# Designing a minibinder against a DUF4440 domain-containing protein

The target is a DUF4440 domain-containing protein from Chloroflexota.

Target sequence: MTHHPAIQEVIDLHTFFEAWLGGALPATDAAFARFMDATDPGFTLIGPDGATMHAAAVADWIRGAHATRPGFRLWTTDHQLCYADGVCALVTYLEWQMRDGVTTCRISTALFVAAPGAPNGFAWRHVHETWRTPG

Starting minibinder: MTVEELIRKIRRLLRRARPLLADPTDVARYRGLRRSAREAIRSGDEAELMKLVDDAEDYLDFLKAKAAARRRRR

Folding the sequences together gives this model.
């Protein structure tokens, strides 16, 4: 079964985040480019505490968090392509994290825009996350 | 982690975040997290404390990165 490119981007970027935050990647601009190349300049994120963060602040945050979470696990499941056309895609998924023996789950909605230069051809435009009971 | 350990951790994270608050948006987010933490502590809600610890860890990292970025731009 073939994934839509936006679903593949969800999977790939979370693999990058696990490696970056866990310290498996070098703290270089070349390695960090995986995030920047996938992110639309207008990107915004609403985290599970309800705060809105803009692209520059998110980039600063992720860059500064390199190797701060040794042993951190991060993965996604239950990807659903809720809408797609030639210019955008809307994906929902469960995001799982394990740190310090504690597992948490978020349900996330991600809006993508077509971007031929992005690693999977779609760039992150907006994410909204809420907590979900681990199950 | 026990409820008592989660309570100690959330209190420590909030204490470490407080001196890094730079603008009104930072203060508002901090106060929201503090309010939620006080509710979860009062009720002994382990699941809510686990979520709040995760939120607070992310927030502390966010504030540190913001402060470091401001130093580089100066």
């Amino acid at each position: 079964m073939t994934h839509h490119p936006a679903i593949q981007e969800v999977i790939d970027l979370h693999t990058f985040f696990e490696a970056w935050l866990g310290g498996a990647l070098p703290a270089t601009d070349a390695a960090f480019a995986r995030f920047m190349d996938a992110t639309d300049p207008g990107f915004t994120l609403i985290g599970p505490d309800g705060a809105t963060m803009h692209a520059a602040a998110v980039a600063d945050w992720i860059r500064g968090a390199h190797a701060t979470r040794p042993g951190f696990r991060l993965w996604t499941t239950d990807h659903q392509l809720c809408y797609a056309d030639g210019v955008c895609a809307l994906v929902t998924y469960l995001e799982w994290q394990m740190r310090d023996g504690v597992t948490t789950c978020r349900i996330s909605t991600a809006l993508f825009v077509a971007a031929p230069g992005a690693p999977n051809g779609f760039a992150w435009r907006h994410v909204h996350e809420t907590w979900r009971t681990p199950g | 982690m026990t409820v008592e350990e989660l309570i100690r951790k959330i209190r420590r994270l909030l204490r470490r975040a407080r001196p890094l608050l730079a603008d009104p948006t930072d203060v508002a987010r901090y106060r929201g997290l503090r309010r939620s933490a006080r509710e979860a502590i009062r009720s002994g809600d382990e699941a809510e404390l686990m979520k709040l610890v995760d939120d607070a860890e992310d927030y502390l990292d966010f504030l540190k990165a913001k402060a470091a970025a401001r130093r580089r731009r100066r």

All structures and effects on binding described here are computed, not measured.

## 1. Lys9Arg, Leu33Ile, Asp61Trp, Ala69Ser

Relative to the starting design, this combination is predicted to bind much worse. The mutant cannot be placed reliably, so only the old contacts offer clues. Binder Asp61, on helix 3, forms a salt bridge with target Arg69 that tryptophan cannot reproduce. That may matter, but the other mutations also alter contacts, with target Asp100, Asp49 and Asp60.

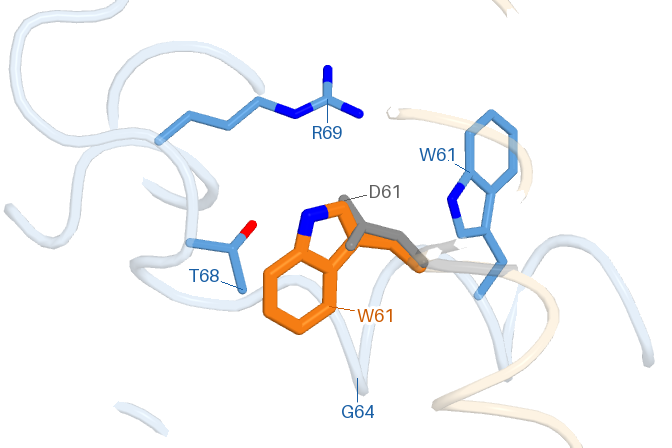
Asp61Trp near target Trp61, Thr68 and Arg69, with the old side chain gray, the new one orange and target residues blue. Here and below, any dashes link polar atoms that lie close in one sampled model; a bond that most other predictions lack is treated as absent in the text.

## 2. Asp58Met

When Asp58Met is introduced, the modelled complex is weaker, and its arrangement becomes uncertain. Binder Asp58, in the middle of helix 3, rests against target Trp61 and forms salt bridges with target Arg69, Arg99 and Arg106. Methionine offers nonpolar surface but no charge, so the likely cost is leaving this arginine cluster without its central acidic partner.

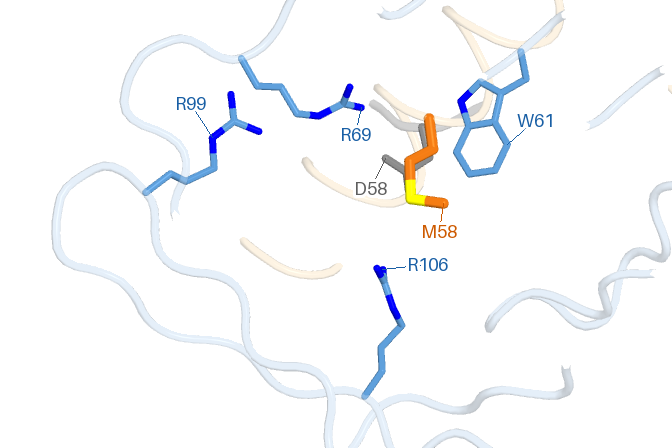
Asp58Met beside target Trp61, Arg69, Arg99 and Arg106.

## 3. Arg29Gln, Leu33Glu, Asp58Phe, Arg73Pro

The model suggests that these mutations greatly hinder recognition of the target. No dependable binding mode emerges. The acid at binder position 58 is again missing, as are binder Arg29 and Arg73, which pair with target Asp49 and Asp60. Glu33 could also repel target Asp49. Poorer charge matching is plausible, though no single cause is isolated.

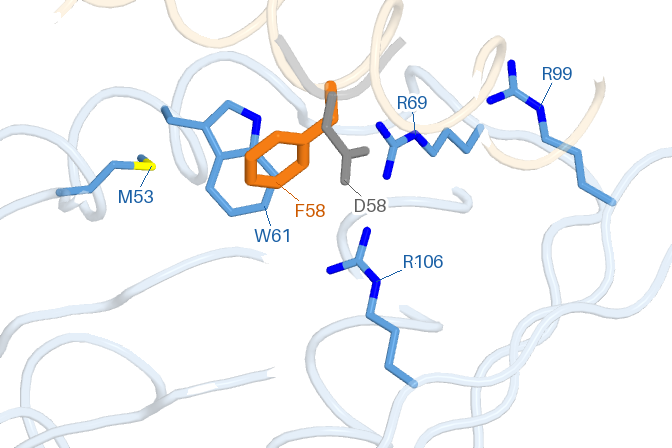
Asp58Phe with target Met53, Trp61, Arg69, Arg99 and Arg106.

## 4. Arg29Glu, Leu33Asp, Asp55Ser, Arg73Glu

This variant is expected to associate far less readily than the current lead, still the starting design. Its placement is unresolved. In the old arrangement, the new acids at binder positions 29 and 33 would face target Asp49, and Glu73 would face target Asp60, inviting repulsion. Ser55 may also be too short to keep the aspartate's hydrogen bond to target Trp131.

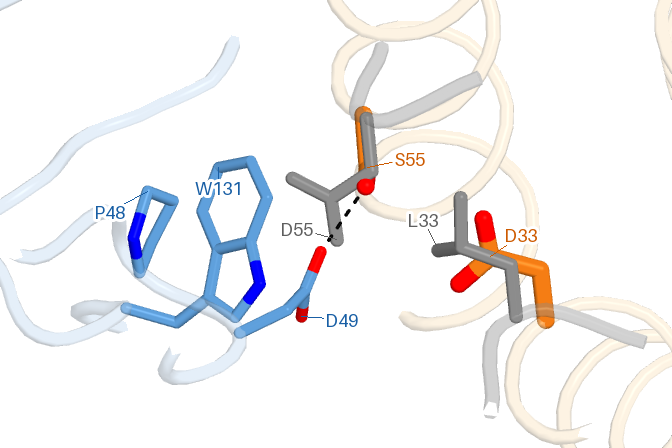
Asp55Ser and Leu33Asp near target Pro48, Asp49 and Trp131.

## 5. Lys9Arg, Asp54Tyr, Asp55Arg, Ala69Pro

Relative to the current lead, this design probably binds worse, according to the prediction. The model again settles on no trustworthy arrangement. Binder Asp54 ordinarily pairs with target Arg99 and Arg106, and Asp55 hydrogen-bonds to target Trp131. Larger side chains may crowd these neighbors, while proline could distort helix 3.

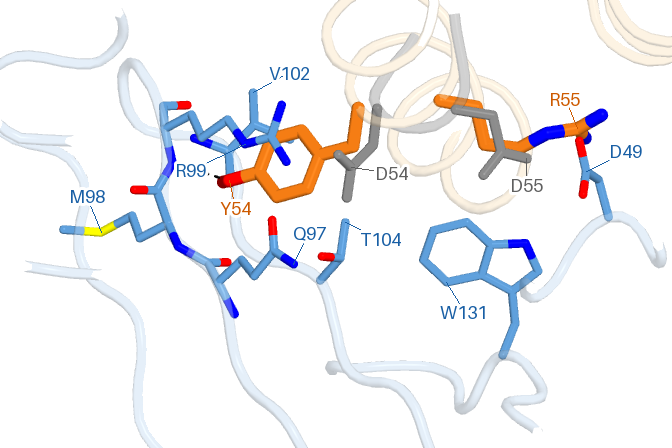
Asp54Tyr and Asp55Arg near target Asp49, Arg99, Thr104 and Trp131.

## 6. Lys51His

With Lys51His, the predicted complex is much tighter, and this design becomes the current lead. Lysine at this helix 3 position lies against target Trp131. Histidine keeps that contact and also reaches target Thr104, while farther along the helix binder Arg72 gains a salt bridge to target Asp60. A compact, flat ring may sit against the tryptophan better than a flexible chain does. Made alone, this mutation can take the credit.

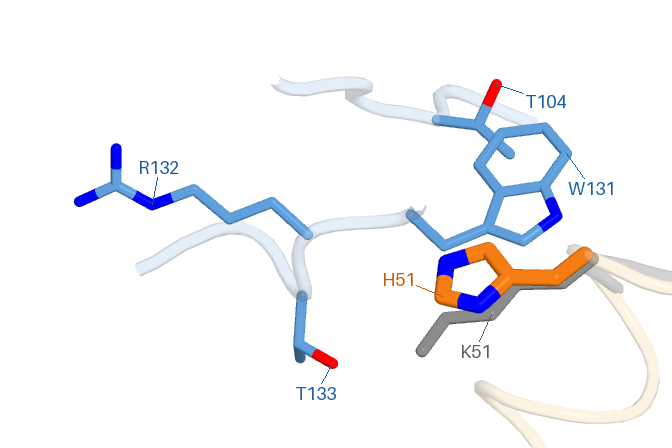
Lys51His beside target Thr104, Trp131 and Arg132.

## 7. His51Arg, Asp54Ser, Asp61Glu, Phe62Ile

The model suggests that this set leaves recognition about the same, so it is not carried forward. Binder Arg51 and Ser54 still touch target Trp131 but lose target Thr104, and Ser54 gives up the salt bridge to target Arg99. Ile62 keeps target Met53 and Trp61 but loses Ala57. Meanwhile, the longer Glu61 retains target Arg69, adds a salt bridge to Arg99 and hydrogen-bonds to Trp61. Gains and losses may cancel.

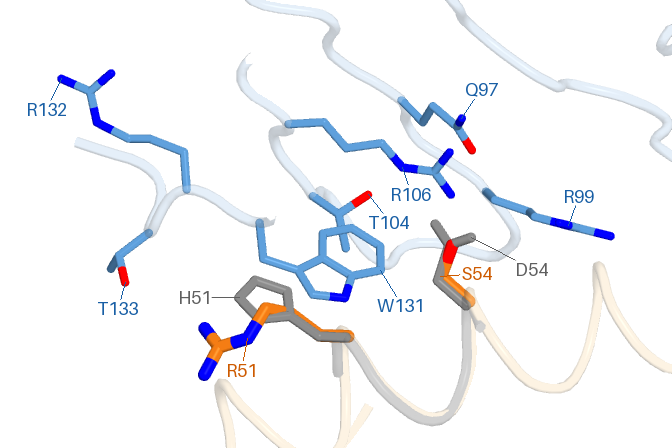
Asp54Ser and His51Arg near target Arg99, Thr104, Arg106 and Trp131.

## 8. His51Pro, Asp54Ser, Asp58Asn, Tyr59His

This variant is predicted to associate far less readily than the current lead. Binder Asn58 stays against target Trp61, but only a hydrogen bond to target Arg69 replaces its salt bridges. Since asparagine resembles aspartate in shape, this points to charge. However, Ser54 removes another acid, and Pro51 loses target Thr104 and may strain the helix. Binder position 59 makes no lasting contact in either form.

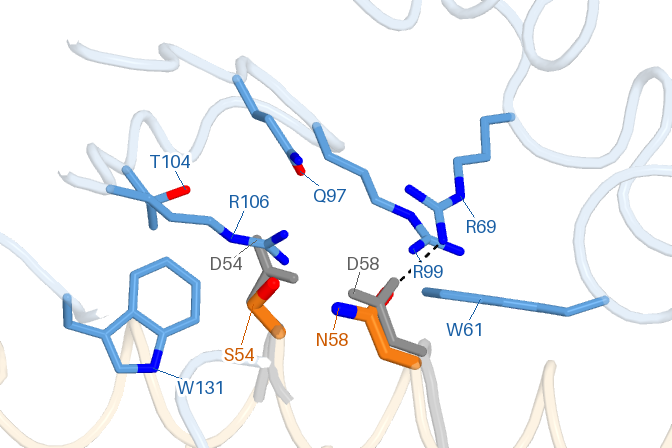
Asp58Asn and Asp54Ser near target Trp61, Arg69, Arg99 and Arg106.

## 9. His51Lys, Asp54Ser, Asp55Asn, Ala69Arg

Relative to the current lead, this combination is expected to bind worse. It reverses the helpful histidine mutation, a likely contributor, and binder position 51 loses target Thr104. Binder Ser54 hydrogen-bonds to target Arg106, but neither it nor Asp58 now pairs with target Arg99. Asn55 loses the hydrogen bond to target Trp131. The binder's new Arg69 bridges to target Asp60, while its Arg72 lets go.

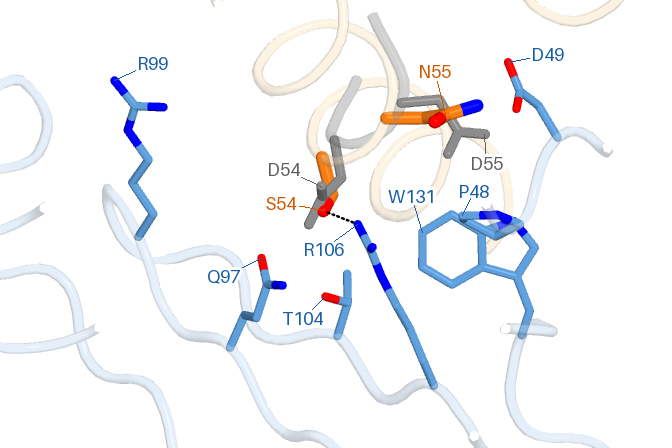
Asp54Ser and Asp55Asn near target Asp49, Arg99, Arg106 and Trp131.

## 10. Phe62Leu

When Phe62Leu is introduced, the computed complex is much weaker. Binder Phe62 covers a nonpolar patch of target Met53, Ala57 and Trp61. Leucine no longer reaches Ala57, and binder contacts with target Asp49 and Asp60 slip elsewhere. Yet isoleucine shows similar losses in design 7 without an overall penalty. Side-chain shape or the accompanying mutations may explain the difference; the contacts do not.

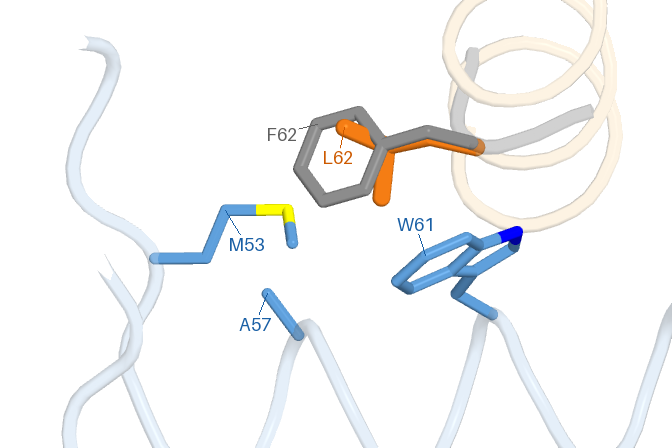
Phe62Leu against target Met53, Ala57 and Trp61.

## 11. Asp55Asn, Glu57Gln, Asp61Glu, Phe62Ile

The model suggests that these mutations enhance recognition, and together they are carried into the current lead. Binder Glu57 pairs with target Arg99 but sits close to the like-charged Asp100. Gln57 stays against Arg99 and hydrogen-bonds to Asp100 instead. Similarly, binder Asn55 removes a negative charge beside target Asp49 while keeping the hydrogen bond to Trp131.

Binder Glu61 bridges target Arg69 and Arg99 and hydrogen-bonds to Trp61, while Ile62 covers target Met53 and Trp61. The gain may come from removing charge near the target's acids while still serving its arginines, but individual contributions are not separated.

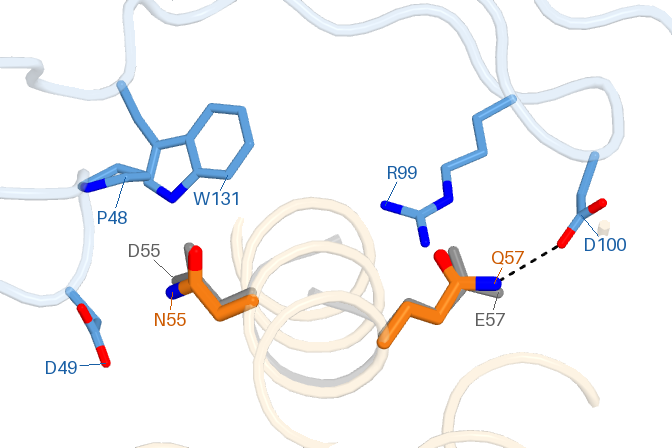
Asp55Asn and Glu57Gln near target Asp49, Arg99, Asp100 and Trp131.

## 12. Asp54Ser

The Asp54Ser variant is predicted to associate about as readily as the current lead, which stays in place. Binder Asp54 hydrogen-bonds to target Gln97 and forms salt bridges with Arg99 and Arg106. Serine manages a hydrogen bond to Arg106 and keeps the contact with target Trp131. This charge appears dispensable here, perhaps because binder Asp58 and Glu61 already engage those arginines.

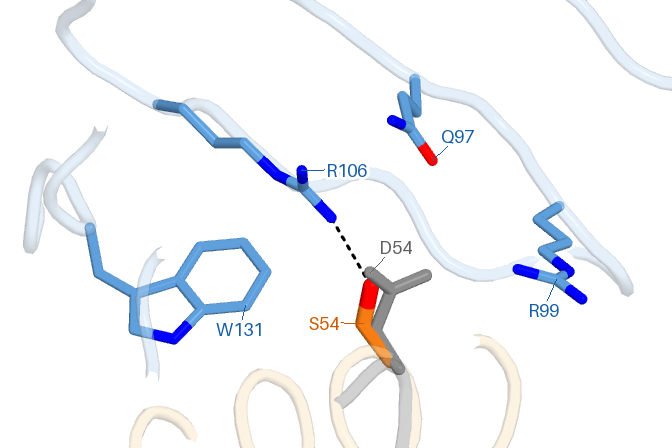
Asp54Ser among target Gln97, Arg99, Arg106 and Trp131.

## 13. Ala69Ile

Relative to the current lead, Ala69Ile is expected to bind about the same and is not retained. Near the end of helix 3, the binder's alanine only grazes target Asp60, whereas isoleucine rests against it. Extra nonpolar surface beside a charged residue probably offers little.

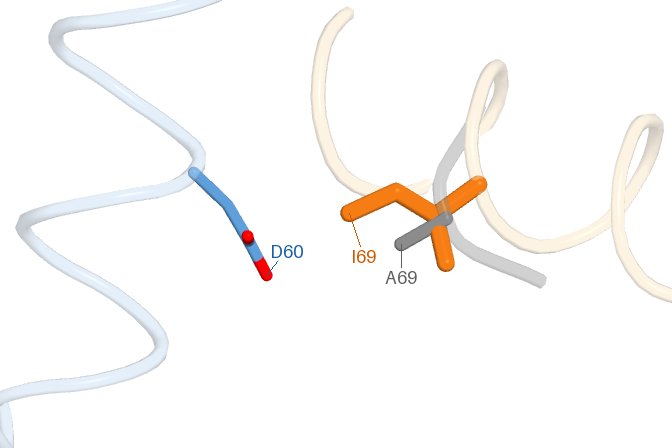
Ala69Ile next to target Asp60.

## 14. Gln57Ser, Glu61Ser, Ala65Gln, Arg72Lys

With these mutations, the modelled complex is much weaker. Binder Ser57 loses the hydrogen bond to target Asp100 and hardly reaches Arg99. Ser61 still hydrogen-bonds to target Trp61 but loses the salt bridges to Arg69 and Arg99. Binder Gln65 adds contact with target Trp61, Lys72 holds nothing steadily, and Asn55 loses its hydrogen bond to target Trp131. The short, neutral serines are plausible causes.

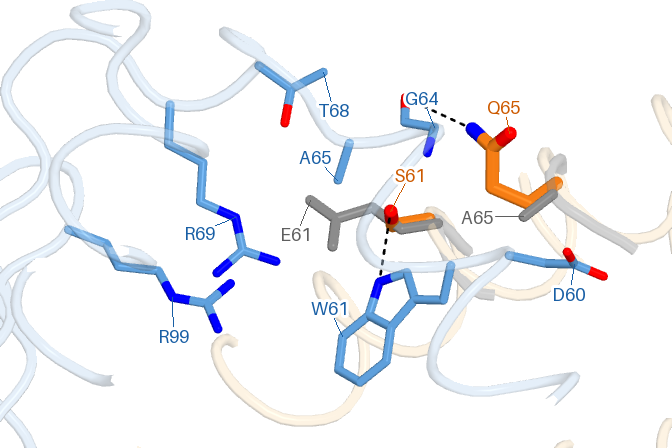
Glu61Ser and Ala65Gln near target Asp60, Trp61, Arg69 and Arg99.

## 15. Ala47Thr

The model suggests that Ala47Thr has essentially no effect on recognition, and the current lead stands. Neither side chain at this position early in binder helix 3 makes a persistent target contact, consistent with the unchanged result.

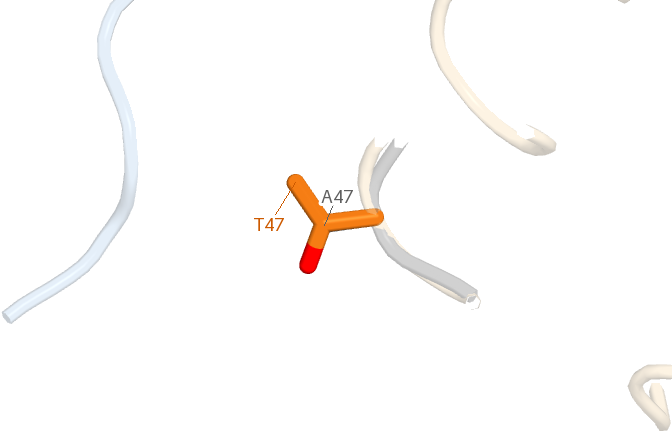
Ala47Thr, with no target residue close enough to draw.

## 16. Asp54Phe, Asn55Phe, Glu61Asp, Ala69Arg

This variant is predicted to associate far less readily than the current lead. Binder Phe54 spreads over target Gln97, Arg99, Val102 and Thr104, and Phe55 over Pro48, Asp49 and Trp131, but the polar bonds at both positions disappear. Binder Gln57 loses its contacts, and the shorter Asp61 keeps only target Arg99. Binder Arg69 pairs with target Asp60 but approaches the like-charged target Arg63. Added bulk seems a poor exchange for these polar interactions.

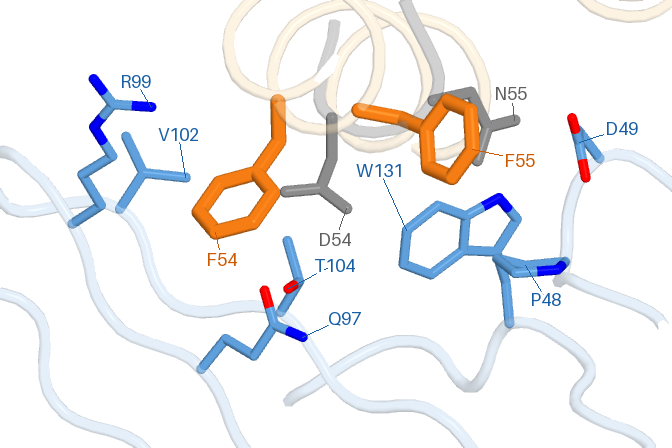
Asp54Phe and Asn55Phe near target Asp49, Gln97, Arg99 and Trp131.

## 17. Met1His, Asp54His, Asp58Val, Glu61Lys

Relative to the current lead, this design is computed to bind much worse. It has no reliable placement. Binder Met1 only brushes target Asp100, but the other mutations strip away the acids facing target Arg69, Arg99 and Arg106. Lys61 would add positive charge there, making electrostatic mismatch a likely explanation.

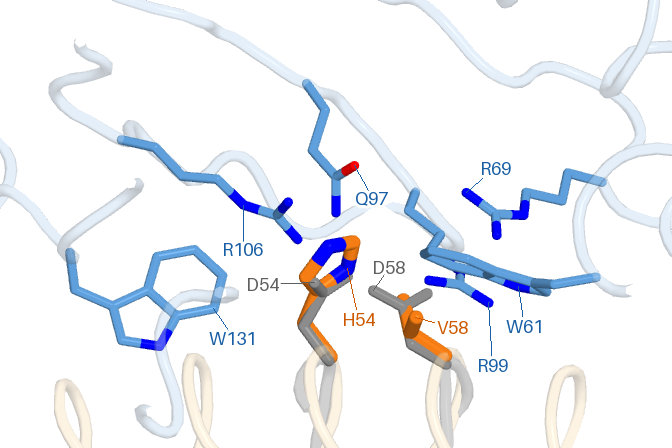
Asp54His and Asp58Val overlaid on the earlier design's pose, near target Trp61, Arg69, Arg99 and Arg106.

## The resulting design

Design 11 is the best overall, carrying Lys51His, Asp55Asn, Glu57Gln, Asp61Glu and Phe62Ile. It is predicted to bind much better than the starting design, with a confidently modelled interface.

Final sequence: MTVEELIRKIRRLLRRARPLLADPTDVARYRGLRRSAREAIRSGDEAELMHLVDNAQDYLEILKAKAAARRRRR

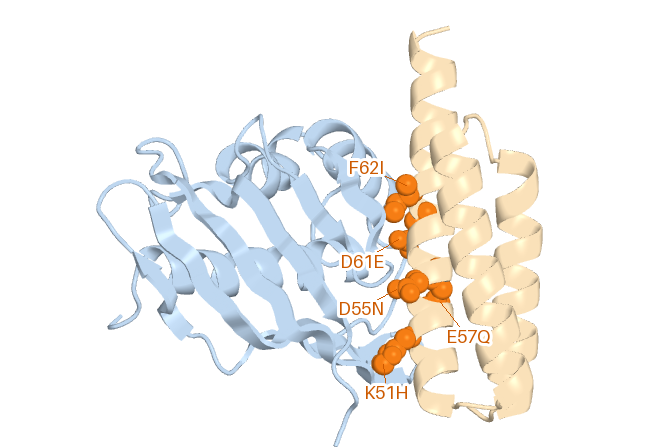
The whole final complex, with the target pale blue, the binder pale orange and side chains that differ from the start as orange spheres.

## What this target wants from a binder

The predictions favor an interface carried by binder helix 3, with acids facing target Arg69, Arg99 and Arg106. Keep Asp58, since every design replacing it fares worse. Glutamate appears to suit position 61, while position 54 accepts aspartate or serine in the final design.

Beside target Trp131, histidine at binder position 51 gives the clearest single gain. Neutral amides at 55 and 57, near target Asp49 and Asp100, are favored as part of a group. Position 62 covers target Met53 and Trp61 with phenylalanine or, alongside Glu61, isoleucine; leucine alone fares poorly. Binder Lys9 and Arg29 supply flanking salt bridges, though neither is tested alone.

The predictions discourage neutralizing position 58 and, less certainly, bulky residues at 54 and 55, prolines in helix 3 and like charges facing each other. Extra bulk at binder positions 47 and 69 brings no predicted benefit.